The target is a Uma2 family endonuclease from Hymenobacter.

Target sequence: METLAPEISDYEFERGKPMPSFNHSAIQLNIGFELKTRYREQFRFMSEINIAISGRVMVPDIGIFPKMALDMANDSIVAPQLPLTTIEILSPSQALSELISKANGYFQAGVKSCWIVVPEVRGVFLYGTPGNYTFFHHGQTLTDPATGIELPLAPLFE

Starting minibinder sequence: MESESEKLLQMLIDRLMEVQNSPDDSEAKQREIDALLEAIKALIDGEEFSDSAAAVVEEVKAQ

All structures and effects described here are a model's predictions, unverified by measurement.

The first design changes the binder's M to R at position 17 and L to V at position 37. M17, in the first helix, lies against the target's L96, I100, F125, Y127 and Y133; L37, in the second, meets its E120. From what the model says, the pair likely diminishes binding greatly. No reliable complex emerges. Burying a charge in that hydrophobic patch is a plausible cause, though neither mutation is tested alone.

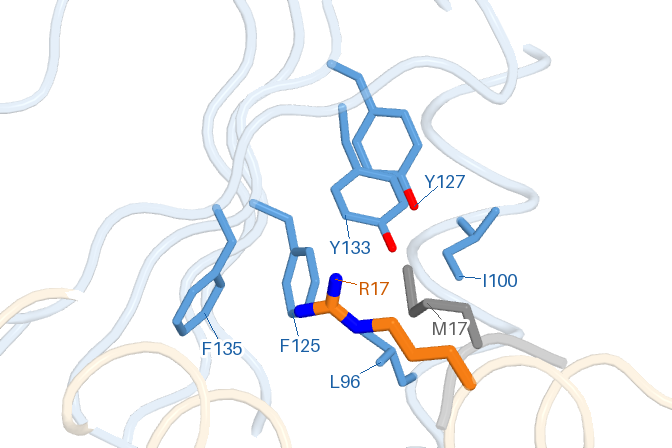
M to R at position 17, overlaid on the earlier pose near L96, F125 and Y133, with the old side chain gray, the new one orange and target residues blue. Only one of the repeated predictions is pictured each time, with dashes for its possible hydrogen bonds; only those that persist from model to model count as bonds in the text.

The next design changes L to F at position 16, N to A at position 21 and I to N at position 44. L16 grazes the target's L96, N21 has no lasting contact, and I44 rests on its F135 and H137. The predicted classification is affinity-reducing. The binder's placement becomes uncertain, perhaps because polar asparagine covers those rings poorly.

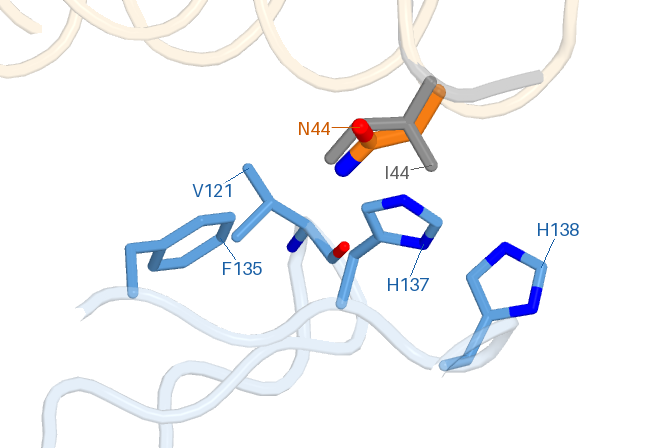
I to N at position 44, overlaid on the earlier pose near the target's F135 and H137.

In the second helix, L becomes Y at position 37, I becomes S at position 40 and K becomes R at position 41. The old leucine meets the target's E120, and the other two its V121. With the incumbent, still the starting design, as the baseline, predicted affinity stays about level. Y37 adds the target's V118, while S40 and R41 only brush the surface, so gains and losses may cancel.

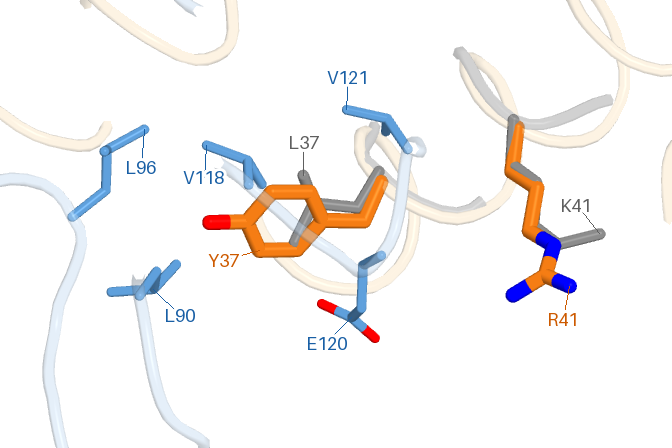
L to Y at position 37 and K to R at position 41, near the target's V118, E120 and V121.

Another design changes L to Y at position 16, which grazes the target's L96, and I to V at position 44, which covers its F135 and H137. The model suggests that this enhances binding, and it becomes the incumbent. Y16 reaches the target's V118, E120, V121 and F125, and both Y16 and the binder's Q20 hydrogen-bond to E120. V44 trades F135 for H138. The tyrosine's broad reach is a plausible, though unisolated, explanation.

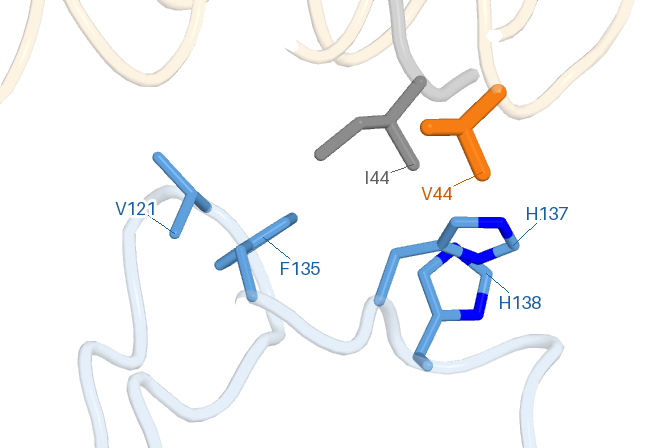
I to V at position 44, near the target's F135, H137 and H138.

Next come E to M at position 2, a loop residue with no regular contact, and I to N at position 13, which lies on the target's F125 and F135. The pair is predicted to be strongly affinity-reducing. The model finds no dependable pose, leaving it unclear whether either mutation or their combination is responsible.

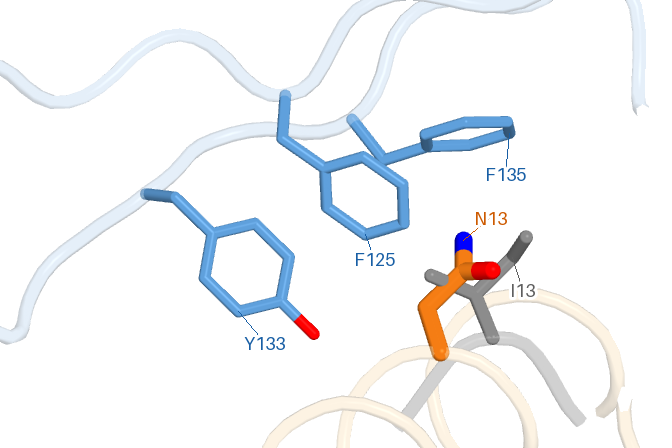
I to N at position 13, near the target's F125, Y133 and F135.

E to Q at position 38 removes a charge from a second-helix residue with no lasting target contact. Predicted affinity stays at the incumbent's baseline. Glutamine makes no steady contact either, so this charge appears unimportant.

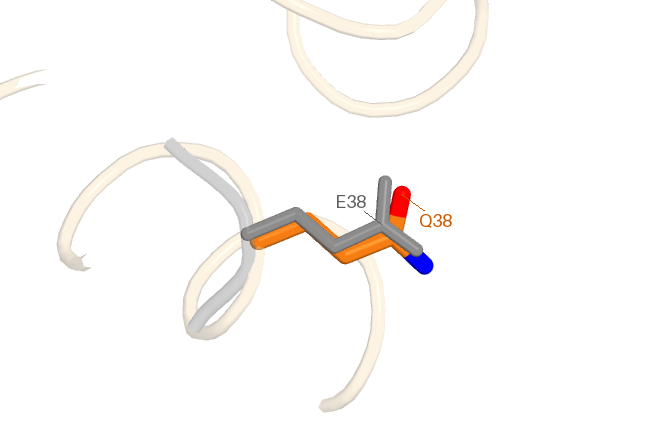
E to Q at position 38, with no target residue close enough to draw.

The following design combines N to Y at position 21, E to Q at position 38 and V to I at position 44. N21 skims the target's L96, S97 and I100, E38 stays clear, and V44 meets its H137 and H138. By the model's account, binding likely improves greatly, and the new incumbent keeps all three mutations. Y21 packs against I100, and I44 recovers F135. The binder's Y16 settles onto L96 but loses V121 and its hydrogen bond to E120, while D14 loses its bond to the target's Y133. Since Q38 alone changes little, better hydrophobic coverage at 21, 44 or both probably explains the gain.

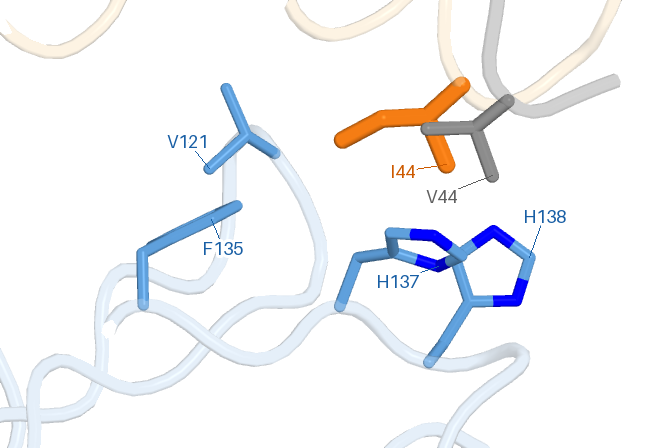
V to I at position 44, near the target's F135, H137 and H138.

Q to S at position 20 shortens a side chain resting on the target's L96. The predicted class is affinity-neutral, and the incumbent stays. S20 keeps L96 and gains a hydrogen bond involving the backbone with the target's S97. A long side chain seems unnecessary here.

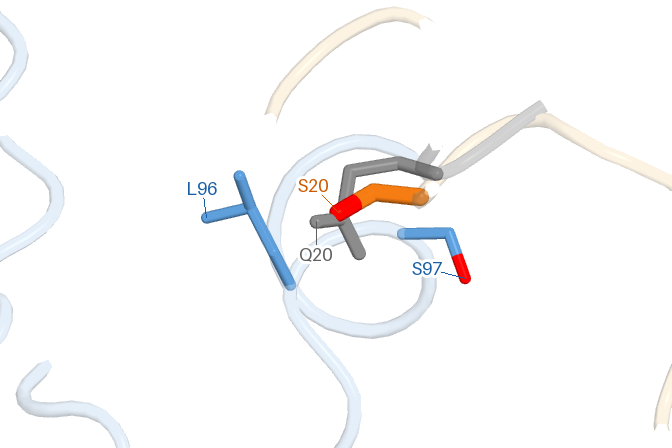
Q to S at position 20, beside the target's L96 and S97.

The next design changes Y to F at position 16, against the target's L96 and F125, and L to Y at position 37, against its E120 and V121. Relative to the incumbent, predicted affinity falls sharply. Both new residues keep the same partners, although the binder's D45 loses its hydrogen bond to the target's H138. The contacts do little to explain so large a drop. Y37 was tolerated in another combination, which casts some suspicion on the missing hydroxyl at 16.

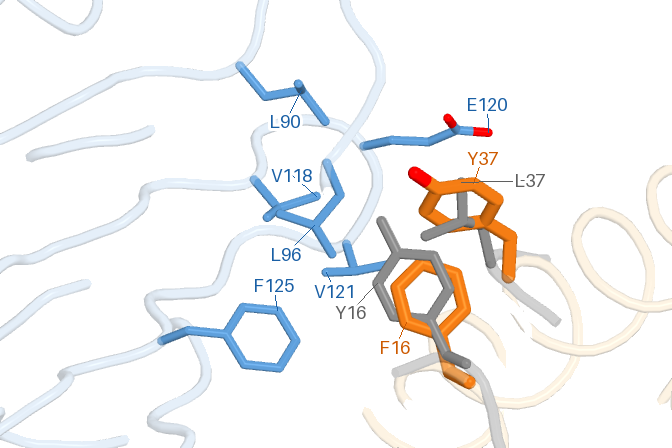
Y to F at position 16 and L to Y at position 37, near the target's L96, E120, V121 and F125.

M to I at position 17 puts a branched side chain where methionine touches the target's L96, F125 and Y133. The model indicates that this likely enhances binding, and it is carried forward. I17 keeps F125 and Y133 but leaves L96. The binder's D14 regains its hydrogen bond to Y133, and its Y21 packs on the target's S97. A compact, less flexible hydrophobic residue may seat the helix better.

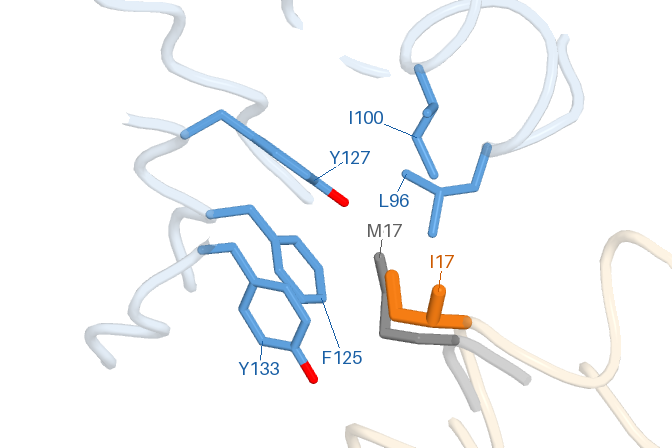
M to I at position 17, near the target's L96, F125 and Y133.

Then Y becomes M at position 16, against the target's L96 and F125, and I becomes H at position 40, against its V121. This design is classed as strongly affinity-reducing in the prediction. No convincing pose remains. Losing the ring at 16 or adding a polar ring beside V121 could each disturb the packing.

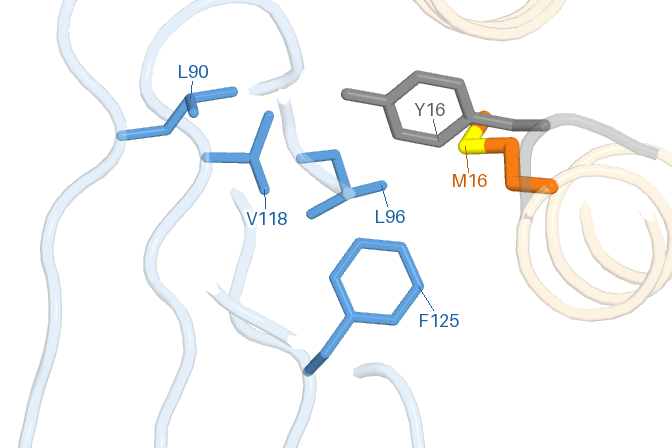
Y to M at position 16, near the target's L96 and F125.

Another design pairs S to T at position 3, in a loop with no steady contact, with I to N at position 13, on the target's F125, Y133 and F135. Against the incumbent, predicted affinity rises, and both mutations are kept. T3 remains off the interface, and N13 retains all of isoleucine's partners. The binder's L9 now reaches F135, and D14 adds a backbone hydrogen bond with Y133, perhaps reflecting a closer fit of the helix. The same asparagine appeared in an earlier heavy loss, so its effect seems to depend on the rest of the sequence.

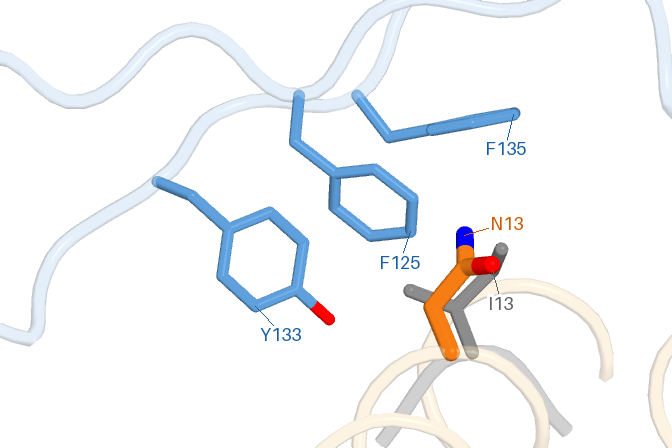
I to N at position 13, beside the target's F125, Y133 and F135.

Next, N changes to E at position 13, on the target's F125, Y133 and F135, and Q changes to V at position 20, on its L96. From what the model says, binding likely weakens greatly. V20 keeps L96. E13 gains a backbone hydrogen bond with Y133 but leaves F125, while the binder's L9 loses F135 and its Q10 loses a hydrogen bond to Y133. A negative charge may suit this aromatic surface poorly.

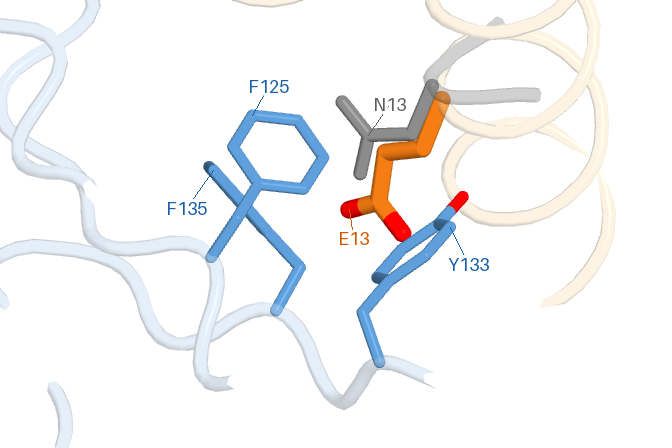
N to E at position 13, near the target's F125, Y133 and F135.

Q to K at position 20 adds a positive charge where glutamine meets the target's L96. Its predicted classification is strongly affinity-reducing. The model cannot place the binder reliably. As serine is tolerated, a long, charged side chain beside leucine is a likelier problem than the loss of glutamine.

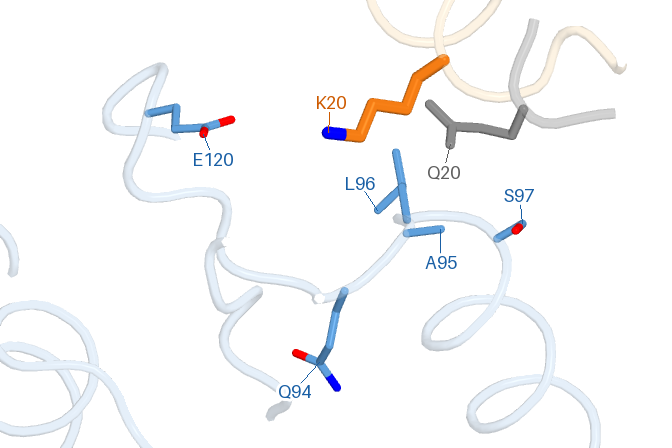
Q to K at position 20, near the target's L96, S97 and E120.

N to L at position 13 puts a hydrophobic residue where asparagine meets the target's F125, Y133 and F135. Predicted affinity holds near the baseline, and the incumbent stays. L13 keeps those partners, though the binder's L9 loses F135. The site appears to accept uncharged side chains of this size, polar or not.

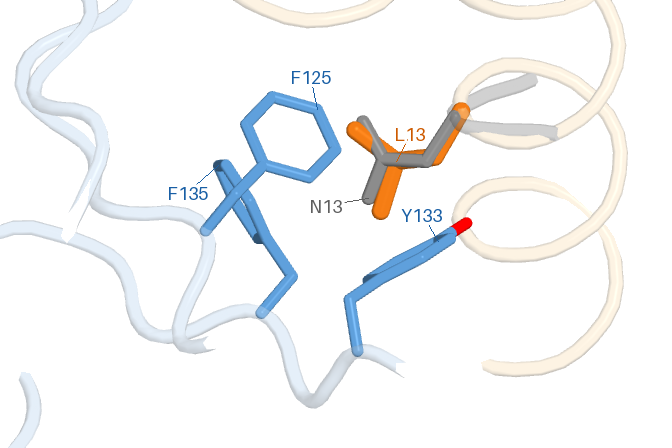
N to L at position 13, beside the target's F125, Y133 and F135.

The next design changes I to F at position 40, on the target's V121, and I to L at position 44, on its F135 and H137. The model points to much weaker binding. It yields no trustworthy pose. Both replacements are hydrophobic, so bulk at 40 or altered branching at 44 may be responsible.

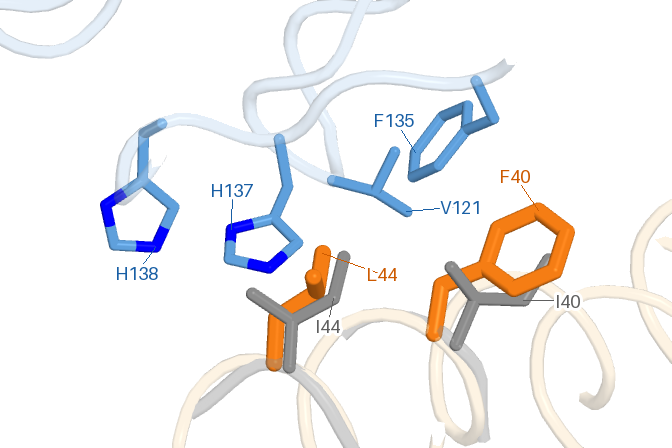
I to F at position 40 and I to L at position 44, overlaid on the earlier pose near the target's V121, F135 and H137.

Another combines Q to V at position 20, Y to L at position 21 and Q to K at position 30. Q20 touches the target's L96, Y21 its S97, and Q30 nothing consistently. The set is predicted to be affinity-neutral and is not kept. V20 adds S97 and L21 adds I100, while K30 stays clear and the binder's I17 loses the target's Y133. Valine's acceptance here points to E13 as the likelier cause of the earlier drop.

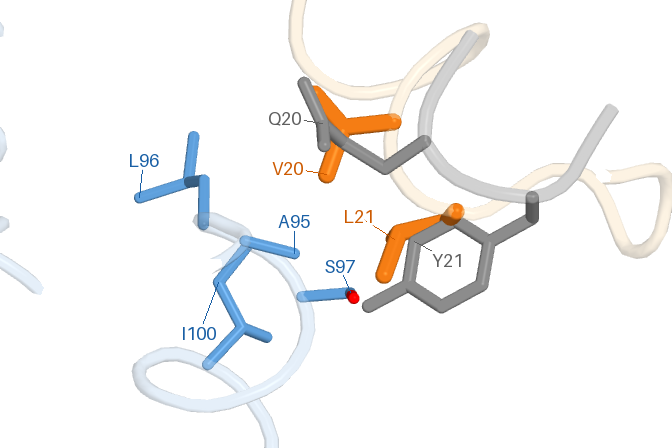
Q to V at position 20 and Y to L at position 21, near the target's L96, S97 and I100.

Y to M at position 16, now alone, replaces the ring lying on the target's L96 and F125. Compared with the incumbent, predicted affinity drops steeply. No reliable pose is found, suggesting that flexible methionine cannot supply tyrosine's shape. This mutation could account for the earlier loss without any contribution from H40.

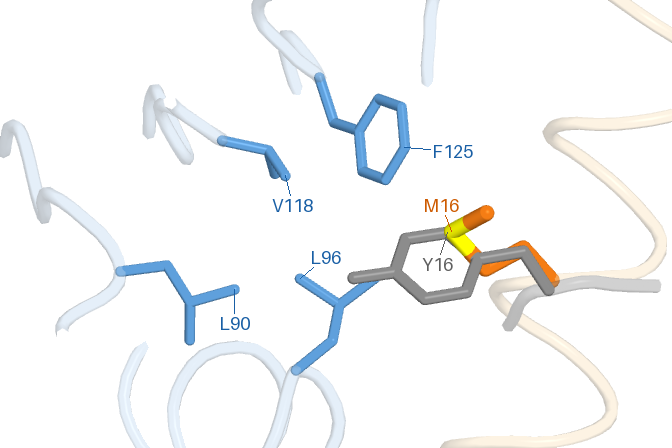
Y to M at position 16, beside the target's L96 and F125.

D to E at position 14 lengthens a residue whose side chain and backbone hydrogen-bond with the target's Y133. According to the model, this likely diminishes binding greatly. E14 only brushes Y133, and the binder's N13 loses that contact too. With the charge unchanged, the extra methylene probably spoils the hydrogen-bond geometry.

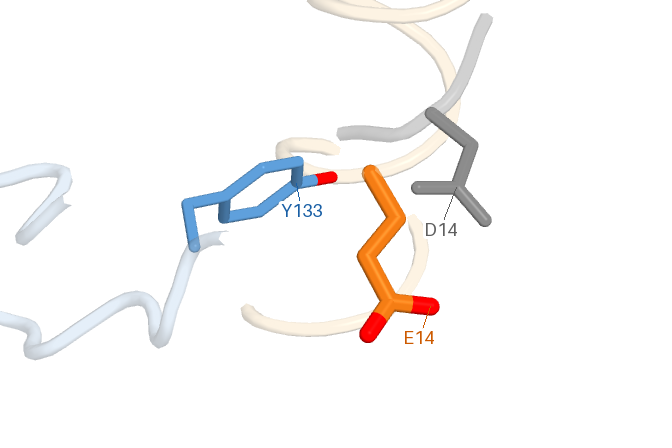
D to E at position 14, beside the target's Y133.

The best design overall is the incumbent, carrying T3, N13, Y16, I17, Y21 and Q38, with I44 restored. It has a confidently modelled interface and is predicted to bind far better than the start.

Final sequence: METESEKLLQMLNDRYIEVQYSPDDSEAKQREIDALLQAIKALIDGEEFSDSAAAVVEEVKAQ

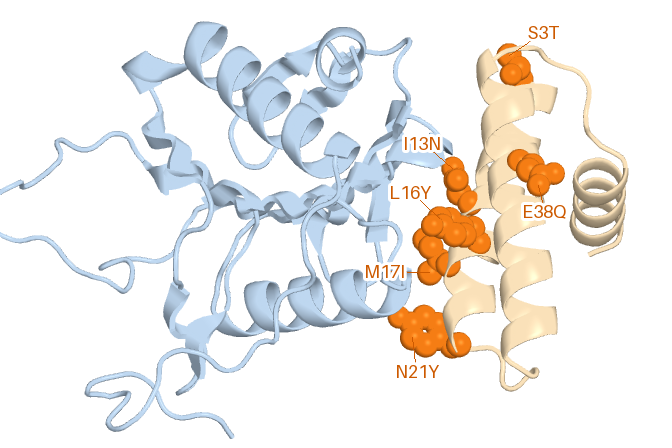
The final complex, with the target pale blue, the binder pale orange and side chains that differ from the start as orange spheres.

The predictions favor a binder whose first helix covers the target's F125, Y133 and F135 and the neighboring L96. They prefer tyrosine at binder position 16, compact hydrophobic isoleucine at 17, and aspartate at 14 to hydrogen-bond with Y133, with L9 and Q10 extending the contact. Position 13 suits an uncharged residue such as asparagine or leucine. Position 20 accepts glutamine, serine or, in combination, valine, and tyrosine or leucine at 21 can cover the target's S97 and I100 region.

On the second helix, the favored arrangement has L37, I40 and K41 around the target's V121, and I44 on its F135 and H137. The binder's D45 forms a salt bridge with the target's R122 and a hydrogen bond with its H138.

The clearest mutations to avoid, each predicted to be costly alone, are glutamate at 14, methionine at 16 and lysine at 20. Evidence from combinations also cautions, less firmly, against charges at 13 or 17, phenylalanine at 16 or 40, and asparagine or leucine at 44.